# Nanobody variants against a Bacteroidales protein

The target is large polyvalent protein-associated domain-containing protein, from Bacteroidales.

Target sequence: MTIEEVLQHDLKFRYMLLGRLQADCEYYLGFGNKSSRRLWAGSEKTQIEYMTKIHDSFRENEKPEWLTMEQIKEYSNAMGVTQE

Starting nanobody, numbered sequentially: EVQLVESGGGVVQPGGSLRLSCAASGFTLSDYVMYWYRQAAGIERELIAYIAISGKTAYVDSVKGRFTISRDNSENTMYLQMNSLRAEDTGLYYCARDSIDKPGVGFDPDAIDHWGQGTLVTVSS

A model of the two together, with the target as the first chain:
């Protein structure tokens, strides 16, 4: 499933997938020993890209309370995804 | 051989409770993201909840606060506790295993290749 297909889904689908992407990052950084094999999006870079795009797709009053863009940046840094 | 066997479905009145089980064999359940789907008559299967490898859970809004996933790794079994059941919860409930070798399969029911047989939940009004 591509990011374009994900963004065509309704709010509840996008919330569920964003939560899955976050849980995969937590596993990757903990017991997953930084293996990309369990990342839904297939790579560290693509994982962060998808999380960012899904998070950005929500209107301000729809943003999930359980995940902020600051936390996504923290995952990005910890997972070795290049950012400035 | 990978197998998933659901049980615990039945007939219940609105407001009632049921606990579904998904017994897994042929693999270690805690090594995979596991899903619960449901299918009402004439409708495509819909994802309603998952439990990640870490044990973190998520639910669609229509069941959040009423349904709870858990797993017992010593019994290799996943559960779905369903409370405050409503007529619109009626349907066949399936468990499914995520595939780490196929991108995006876990949120695309047409791409899931390991389903249980389903267990019927009927909430009669």
């Amino acid at each position: 499933m591509t990011i374009e297909e994900v963004l065509q889904h309704d709010l509840k689908f996008r919330y569920m997938l964003l939560g899955r992407l976050q849980a995969d990052c937590e596993y990757y950084l903990g017991f997953g020993n930084k293996s990309s094999r369990r990342l839904w999006a297939g790579s560290e870079k693509t994982q962060i890209e998808y999380m960012t795009k899904i998070h950005d797709s929500f209107r301000e009053n729809e943003k999930p309370e359980w995940l902020t863009m600051e936390q996504i940046k923290e995952y990005s840094n910890a997972m070795g995804v290049t950012q400035e | 051989e990978v197998q998933l066997v659901e049980s615990g479905g039945g007939v219940v009145q609105p407001g009632g409770s049921l606990r579904l089980s998904c017994a897994a064999s042929g693999f270690t359940l805690s090594d995979y993201v596991m899903y619960w789907y449901r299918q009402a008559a004439g409708i495509e299967r819909e994802l309603i909840a998952y439990i990640a490898i870490s044990g973190k859970t998520a639910y669609v809004d229509s069941v959040k606060g009423r349904f709870t996933i858990s797993r017992d790794n010593s019994e290799n079994t996943m559960y779905l506790q369903m409370n405050s059941l409503r007529a619109e919860d009626t349907g066949l409930y399936y468990c499914a295993r995520d595939s780490i070798d196929k991108p995006g399969v876990g949120f695309d029911p047409d791409a899931i290749d390991h389903w249980g047989q389903g267990t019927l939940v009927t909430v009669s009004s």

The structures are computed, so every effect on binding is a prediction rather than a measurement.

## Tryptophan in place of Ile53, glutamine in place of Asp98

Problem: Is predicted binding better after these two binder mutations, or not?

Solution: It is worse, so the starting design remains the incumbent, the best so far. Ile53 in CDR2 rests against target Tyr27 and Arg38, and Asp98 in CDR3 forms a salt bridge with target Arg20. The variant has no reliable docked position. Lost charge pairing or added bulk could be responsible.

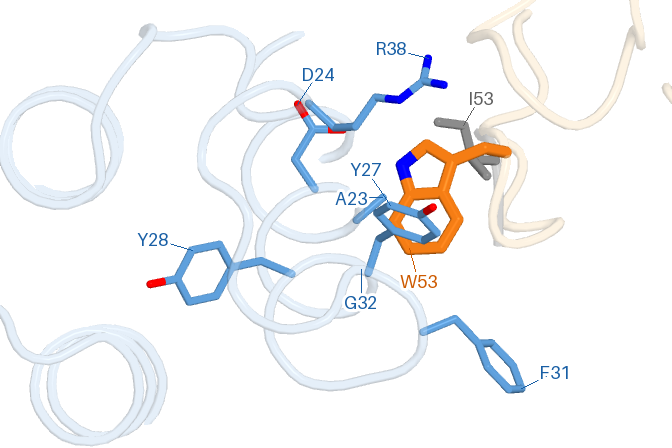
Tryptophan (orange) in place of Ile53 (gray), overlaid on the incumbent's pose near target Tyr27 and Arg38 (blue). Here and below, any dashes link polar atoms that lie close in one sampled model; only those that persist from model to model count as bonds in the text.

## Lysine in place of Gly104

Problem: A colleague thinks this variant binds more poorly than the incumbent. Do the predictions agree?

Solution: Yes, they do. Gly104 in CDR3 only grazes target Met1 and Trp40, and with lysine the binder cannot be placed confidently. The loop may need glycine's flexibility or small size.

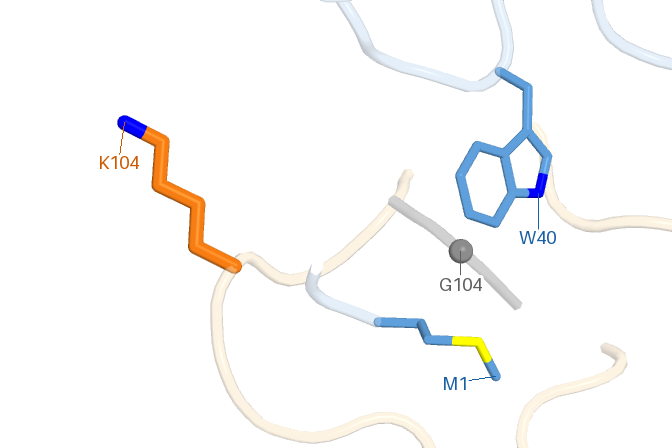
Lysine in place of Gly104, overlaid on the incumbent's pose near target Met1 and Trp40.

## Arginine in place of Phe107

Problem: Does this mutation improve or worsen predicted binding?

Solution: It worsens it. Phe107 in CDR3 lies against Phe13, Met16, Leu17 and Arg20 on a target helix. No convincing complex emerges with arginine, whose positive charge probably suits neither this largely hydrophobic patch nor the nearby Arg20.

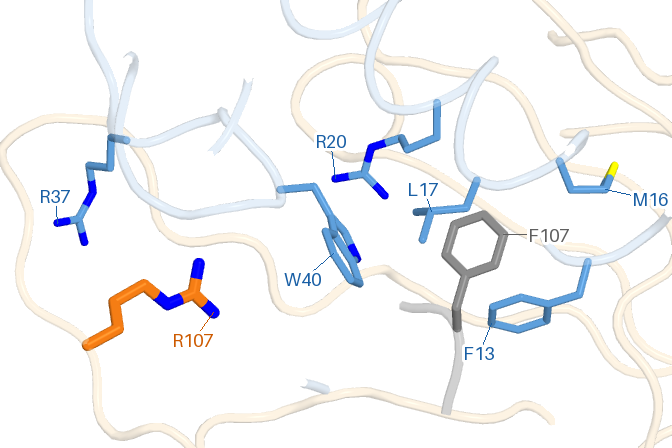
Arginine in place of Phe107, overlaid on the incumbent's pose near target Phe13, Met16, Leu17 and Arg20.

## Valine in place of Phe107

Problem: Would you expect this mutation to loosen the binder's hold?

Solution: Yes, the modelled hold loosens, and the pose becomes uncertain. Valine is hydrophobic but probably too short to span the patch from target Phe13 to Arg20 as the ring does. Being nonpolar seems insufficient here.

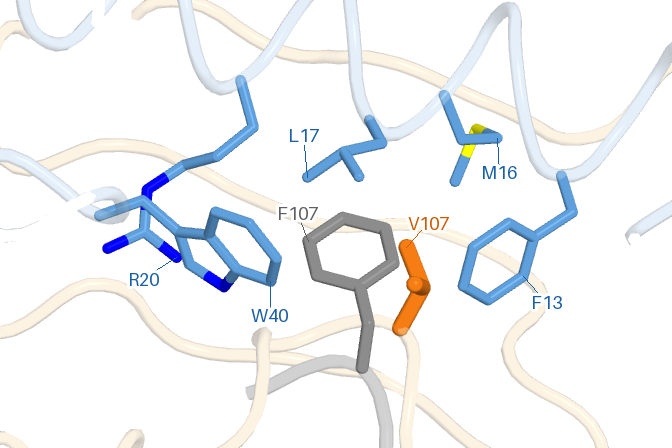
Valine in place of Phe107, overlaid on the incumbent's pose near target Phe13, Met16, Leu17 and Arg20.

## Phenylalanine in place of Ile100

Problem: With this mutation, would the binder hold the target more firmly?

Solution: No, less firmly, by prediction. Ile100 in CDR3 leans on Arg37 and Arg38 in a target loop. Aromatic rings can stack on arginine, yet this variant finds no dependable pose. The larger, flat side chain may not fit the space.

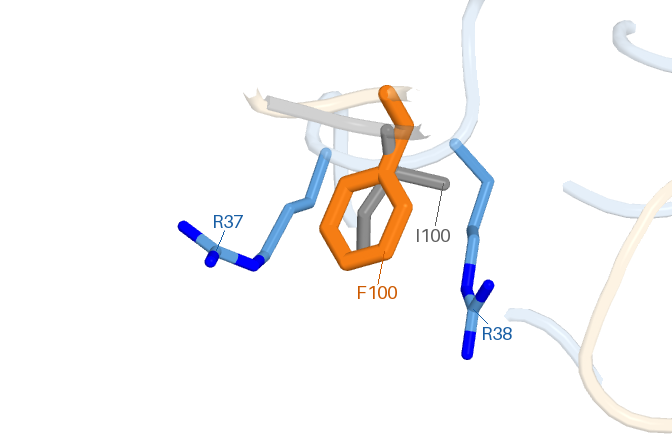
Phenylalanine in place of Ile100, overlaid on the incumbent's pose near target Arg37 and Arg38.

## Histidine in place of Tyr50

Problem: Would this mutation make the binder better?

Solution: Probably not; predicted binding is worse. The binder's Tyr50, in CDR2, hydrogen-bonds to the target backbone at Met16, Gly19 and Arg20 while pressing against Met16 and Arg20. Histidine leaves the docking unresolved, plausibly because it cannot reach as far as tyrosine's hydroxyl.

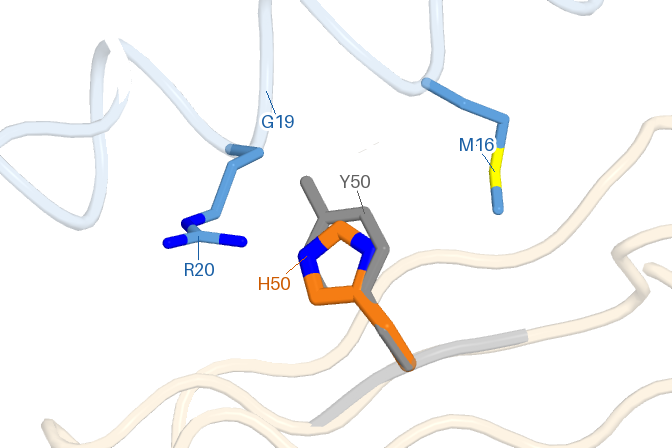
Histidine in place of Tyr50, overlaid on the incumbent's pose near target Met16, Gly19 and Arg20.

## Threonine in place of Tyr35

Problem: Is computed binding better after this mutation, or not?

Solution: It is worse. Tyr35 in CDR1 hydrogen-bonds to target Arg20, whereas the variant has no trustworthy placement. Threonine also carries a hydroxyl, but presumably too close to the backbone to make that bond.

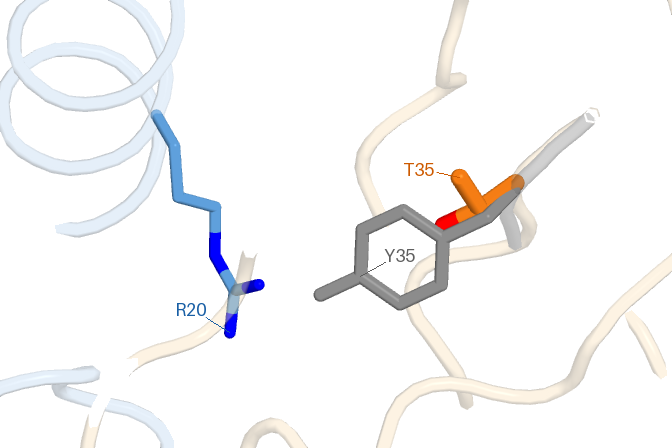
Threonine in place of Tyr35, overlaid on the incumbent's pose near target Arg20.

## Phenylalanine in place of Gly106

Problem: Is a colleague justified in expecting this variant to bind more poorly than the incumbent?

Solution: Yes, according to the prediction. Gly106 in CDR3 just brushes target Trp40. Adding a ring yields no credible complex, perhaps because it crowds the interface or reshapes the loop beside the binder's Phe107.

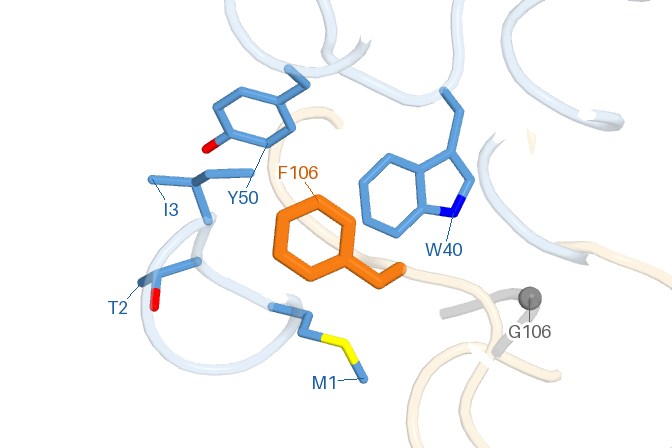
Phenylalanine in place of Gly106, overlaid on the incumbent's pose near target Met1, Ile3 and Trp40.

## Tryptophan in place of Tyr35, leucine in place of Phe107

Problem: Can you tell whether this pair improves or worsens binding?

Solution: It worsens predicted binding, with no clear pose. Tryptophan lacks tyrosine's hydroxyl for bonding to target Arg20, and leucine offers less surface to target Phe13, Met16 and Leu17. Either loss could explain the result.

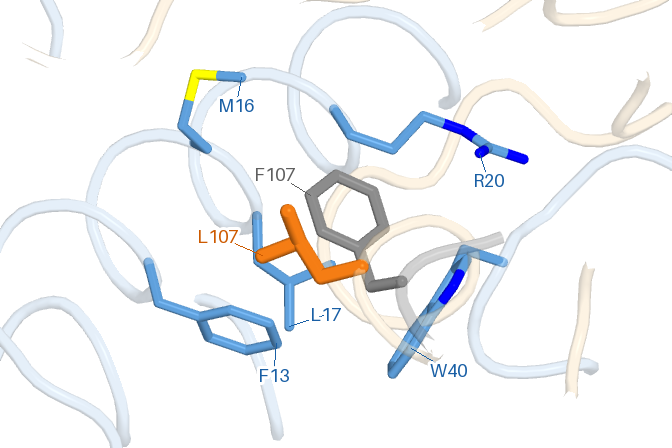
Leucine in place of Phe107, overlaid on the incumbent's pose near target Phe13, Met16, Leu17 and Arg20.

## Methionine in place of Ala58

Problem: Would you expect this mutation to loosen the hold on the target?

Solution: No, it tightens the predicted hold, and this variant becomes the incumbent. Ala58 in CDR2 scarcely reaches target Met16, whereas methionine settles against Met16, Gly19 and Trp66. Its long, flexible, nonpolar chain likely fills space that alanine leaves empty. The gain comes despite a lost salt bridge between binder Asp101 and target Arg37.

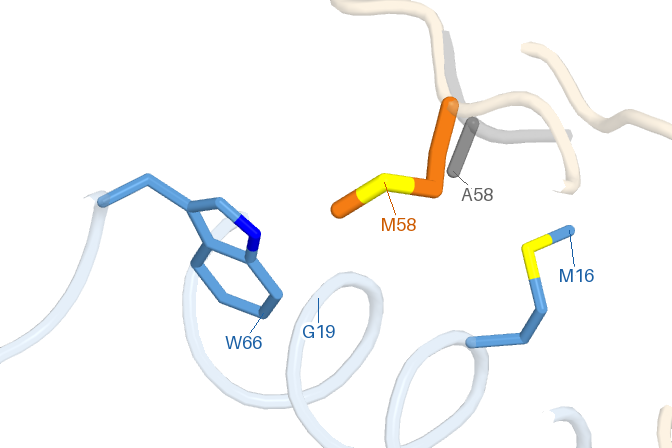
Methionine in place of Ala58, with target Met16, Gly19 and Trp66.

## Isoleucine in place of Ser54

Problem: If the incumbent carried this mutation, would it grip more firmly?

Solution: No, far less firmly in the model. Ser54 in CDR2 has no lasting contact with the target, and the variant cannot be docked with confidence. The contacts do not explain this drop.

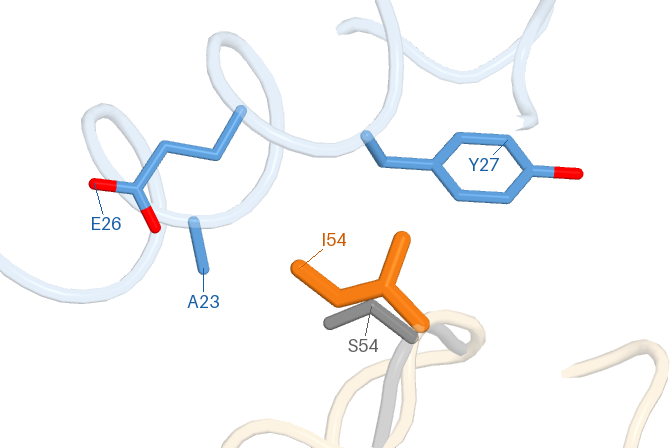
Isoleucine in place of Ser54, overlaid on the incumbent's pose near target Ala23, Glu26 and Tyr27.

## Tryptophan in place of Asp31, asparagine in place of Lys56

Problem: Would these mutations make the binder better?

Solution: Probably not; the prediction is far worse, with no settled pose. Asp31 in CDR1 hydrogen-bonds through its backbone to target Arg38, while Lys56 in CDR2 makes no consistent contact. Trading a negative charge for bulk near Arg38 may hurt, but the two effects cannot be separated.

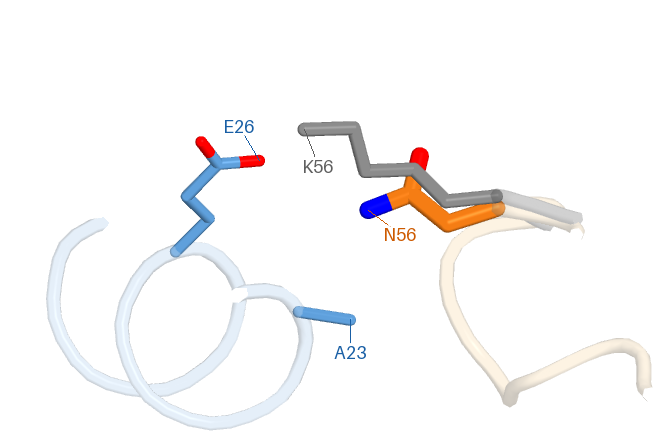
Asparagine in place of Lys56, overlaid on the incumbent's pose near target Ala23 and Glu26.

## Tyrosine in place of Val33

Problem: Is predicted binding better after this mutation, or not?

Solution: Better, yes, and Tyr33 joins Met58 in the incumbent. Val33 in CDR1 simply rests on target Arg20. Tyrosine touches both Arg20 and Ala23, and hydrogen-bonds to the target backbone at Arg20 and Asp24 and to the Asp24 side chain. A ring tipped with a hydroxyl seems well matched to this partly polar stretch of helix. Elsewhere, target Met1 gains a backbone hydrogen bond with binder Gly104 and contact with binder Asp108.

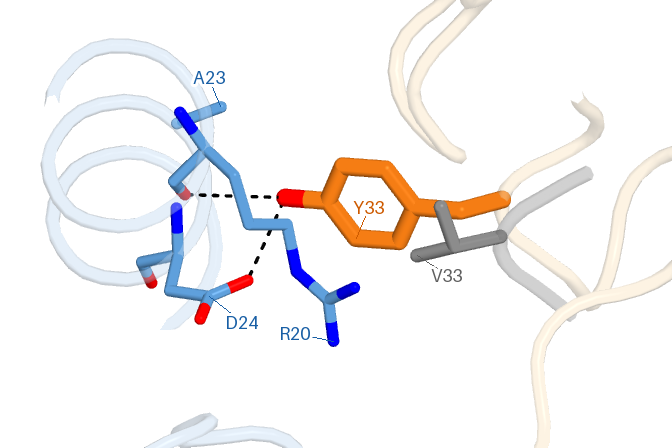
Tyrosine in place of Val33, with target Arg20, Ala23 and Asp24.

## Tryptophan in place of Tyr33, glutamine in place of Asp108

Problem: Is it true, as a colleague suspects, that this variant binds more poorly than the incumbent?

Solution: Yes, it is predicted to bind far more poorly, and its placement is doubtful. Tryptophan probably cannot reproduce tyrosine's hydrogen bonds to target Arg20 and Asp24. However, Asp108 in CDR3 touches target Met1, so its replacement may contribute too.

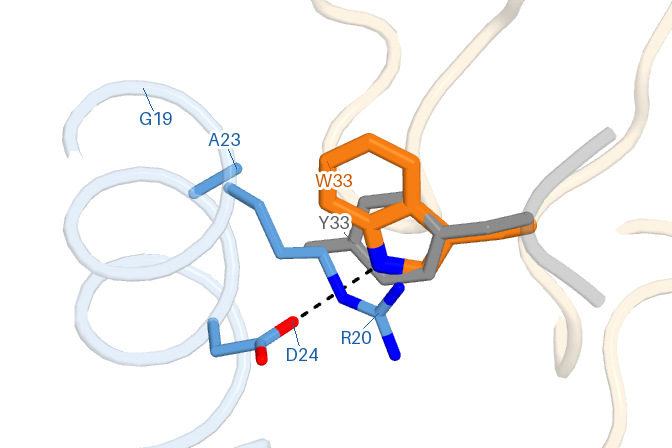
Tryptophan in place of Tyr33, with target Gly19, Arg20, Ala23 and Asp24.

## Leucine in place of Ile53, isoleucine in place of Ser54

Problem: Does this pair improve or worsen modelled binding?

Solution: It improves it, and both mutations enter the incumbent. Leu53 keeps its predecessor's contacts with target Tyr27 and Arg38. Ile54 lies against target Ala23, Glu26 and Tyr27, where serine has no steady partner, and probably buries more of the helix.

The same isoleucine fares far worse when introduced without Leu53 and Tyr33. Its value thus appears to depend on its surroundings, though these variants do not show which of the two accommodates it.

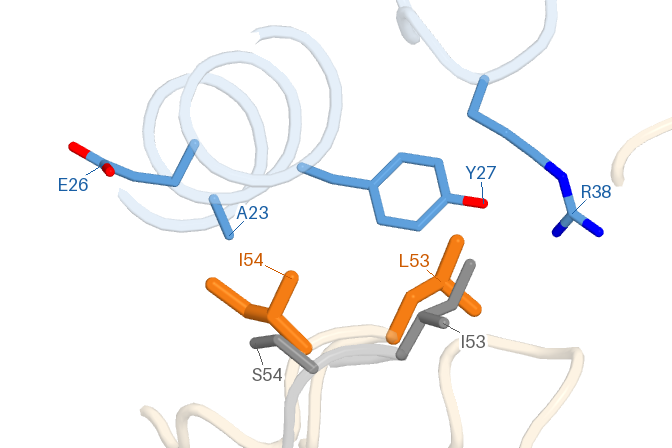
Leucine in place of Ile53 and isoleucine in place of Ser54, with target Ala23, Glu26, Tyr27 and Arg38.

## Leucine in place of Ile54, glycine in place of Asp98

Problem: Would you expect these mutations to loosen the binder's hold?

Solution: Yes, the computed hold loosens greatly, and no reliable complex remains. Glycine removes the carboxylate that pairs with target Arg20, while leucine's different branching may fit less well against target Ala23, Glu26 and Tyr27. The salt bridge is a plausible cause, but neither mutation is tested alone.

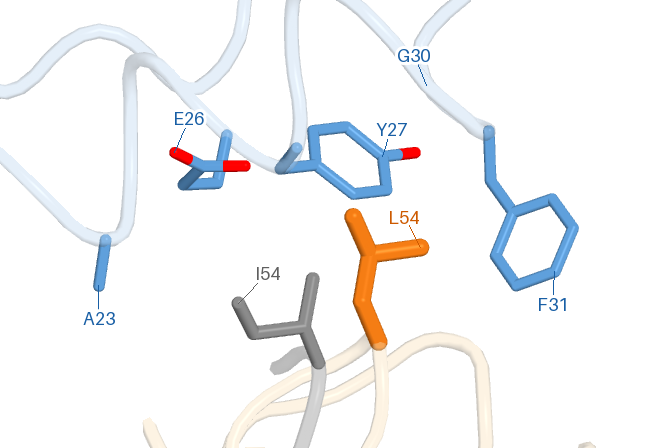
Leucine in place of Ile54, with target Ala23, Glu26 and Tyr27.

## Tryptophan in place of Asp108

Problem: Given this mutation, would the binder hold on more firmly?

Solution: No, it is predicted to hold less firmly. Asp108 touches target Met1, whereas tryptophan finds no stable partner. Binder Pro103 also loses contact with target Gly42, and binder Gly106 loses its backbone hydrogen bond to target Trp40, suggesting that the large ring shifts CDR3.

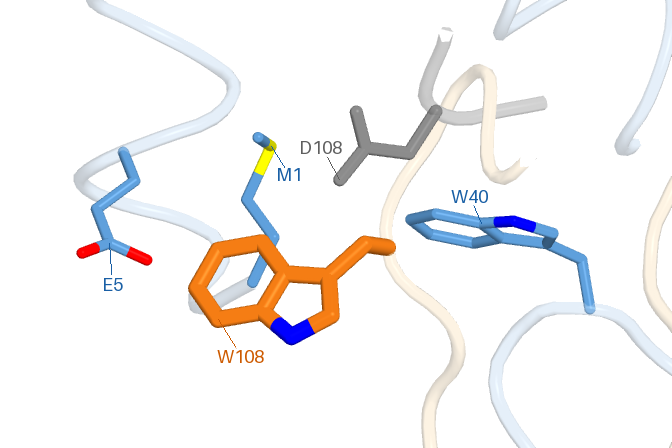
Tryptophan in place of Asp108, with the incumbent overlaid on the variant's pose near target Met1, Glu5 and Trp40.

## The best design and what the target wants

The best design carries tyrosine in place of Val33, leucine in place of Ile53, isoleucine in place of Ser54 and methionine in place of Ala58. Its predicted binding is far better than the starting design's, with moderate confidence in the modelled interface.

Final sequence: EVQLVESGGGVVQPGGSLRLSCAASGFTLSDYYMYWYRQAAGIERELIAYIALIGKTMYVDSVKGRFTISRDNSENTMYLQMNSLRAEDTGLYYCARDSIDKPGVGFDPDAIDHWGQGTLVTVSS

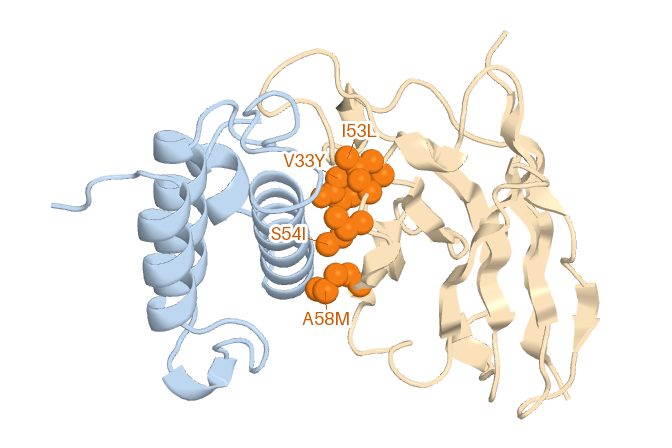
The final complex, with the target pale blue, the binder pale orange and the side chains that differ from the start as orange spheres.

The predictions favor a binder that surrounds target Arg20, with tyrosines at binder positions 33, 35 and 50 for hydrogen bonds and aspartate at 98 for a salt bridge. Around target Met16 they favor sizeable hydrophobic side chains: phenylalanine at 107 and methionine at 58, alongside framework Leu47 and Val60. Near target Tyr27 they favor leucine at 53 and isoleucine at 54 together, in a binder that already has Tyr33.

They also favor keeping the binder's Gly104, Gly106 and Asp108, where CDR3 runs past target Met1 and Trp40. They argue against adding bulk to that loop, shortening the tyrosines at 35 and 50, or putting a charged or smaller side chain at 107. Replacing Asp98 also looks risky, although both variants that do so carry a second mutation.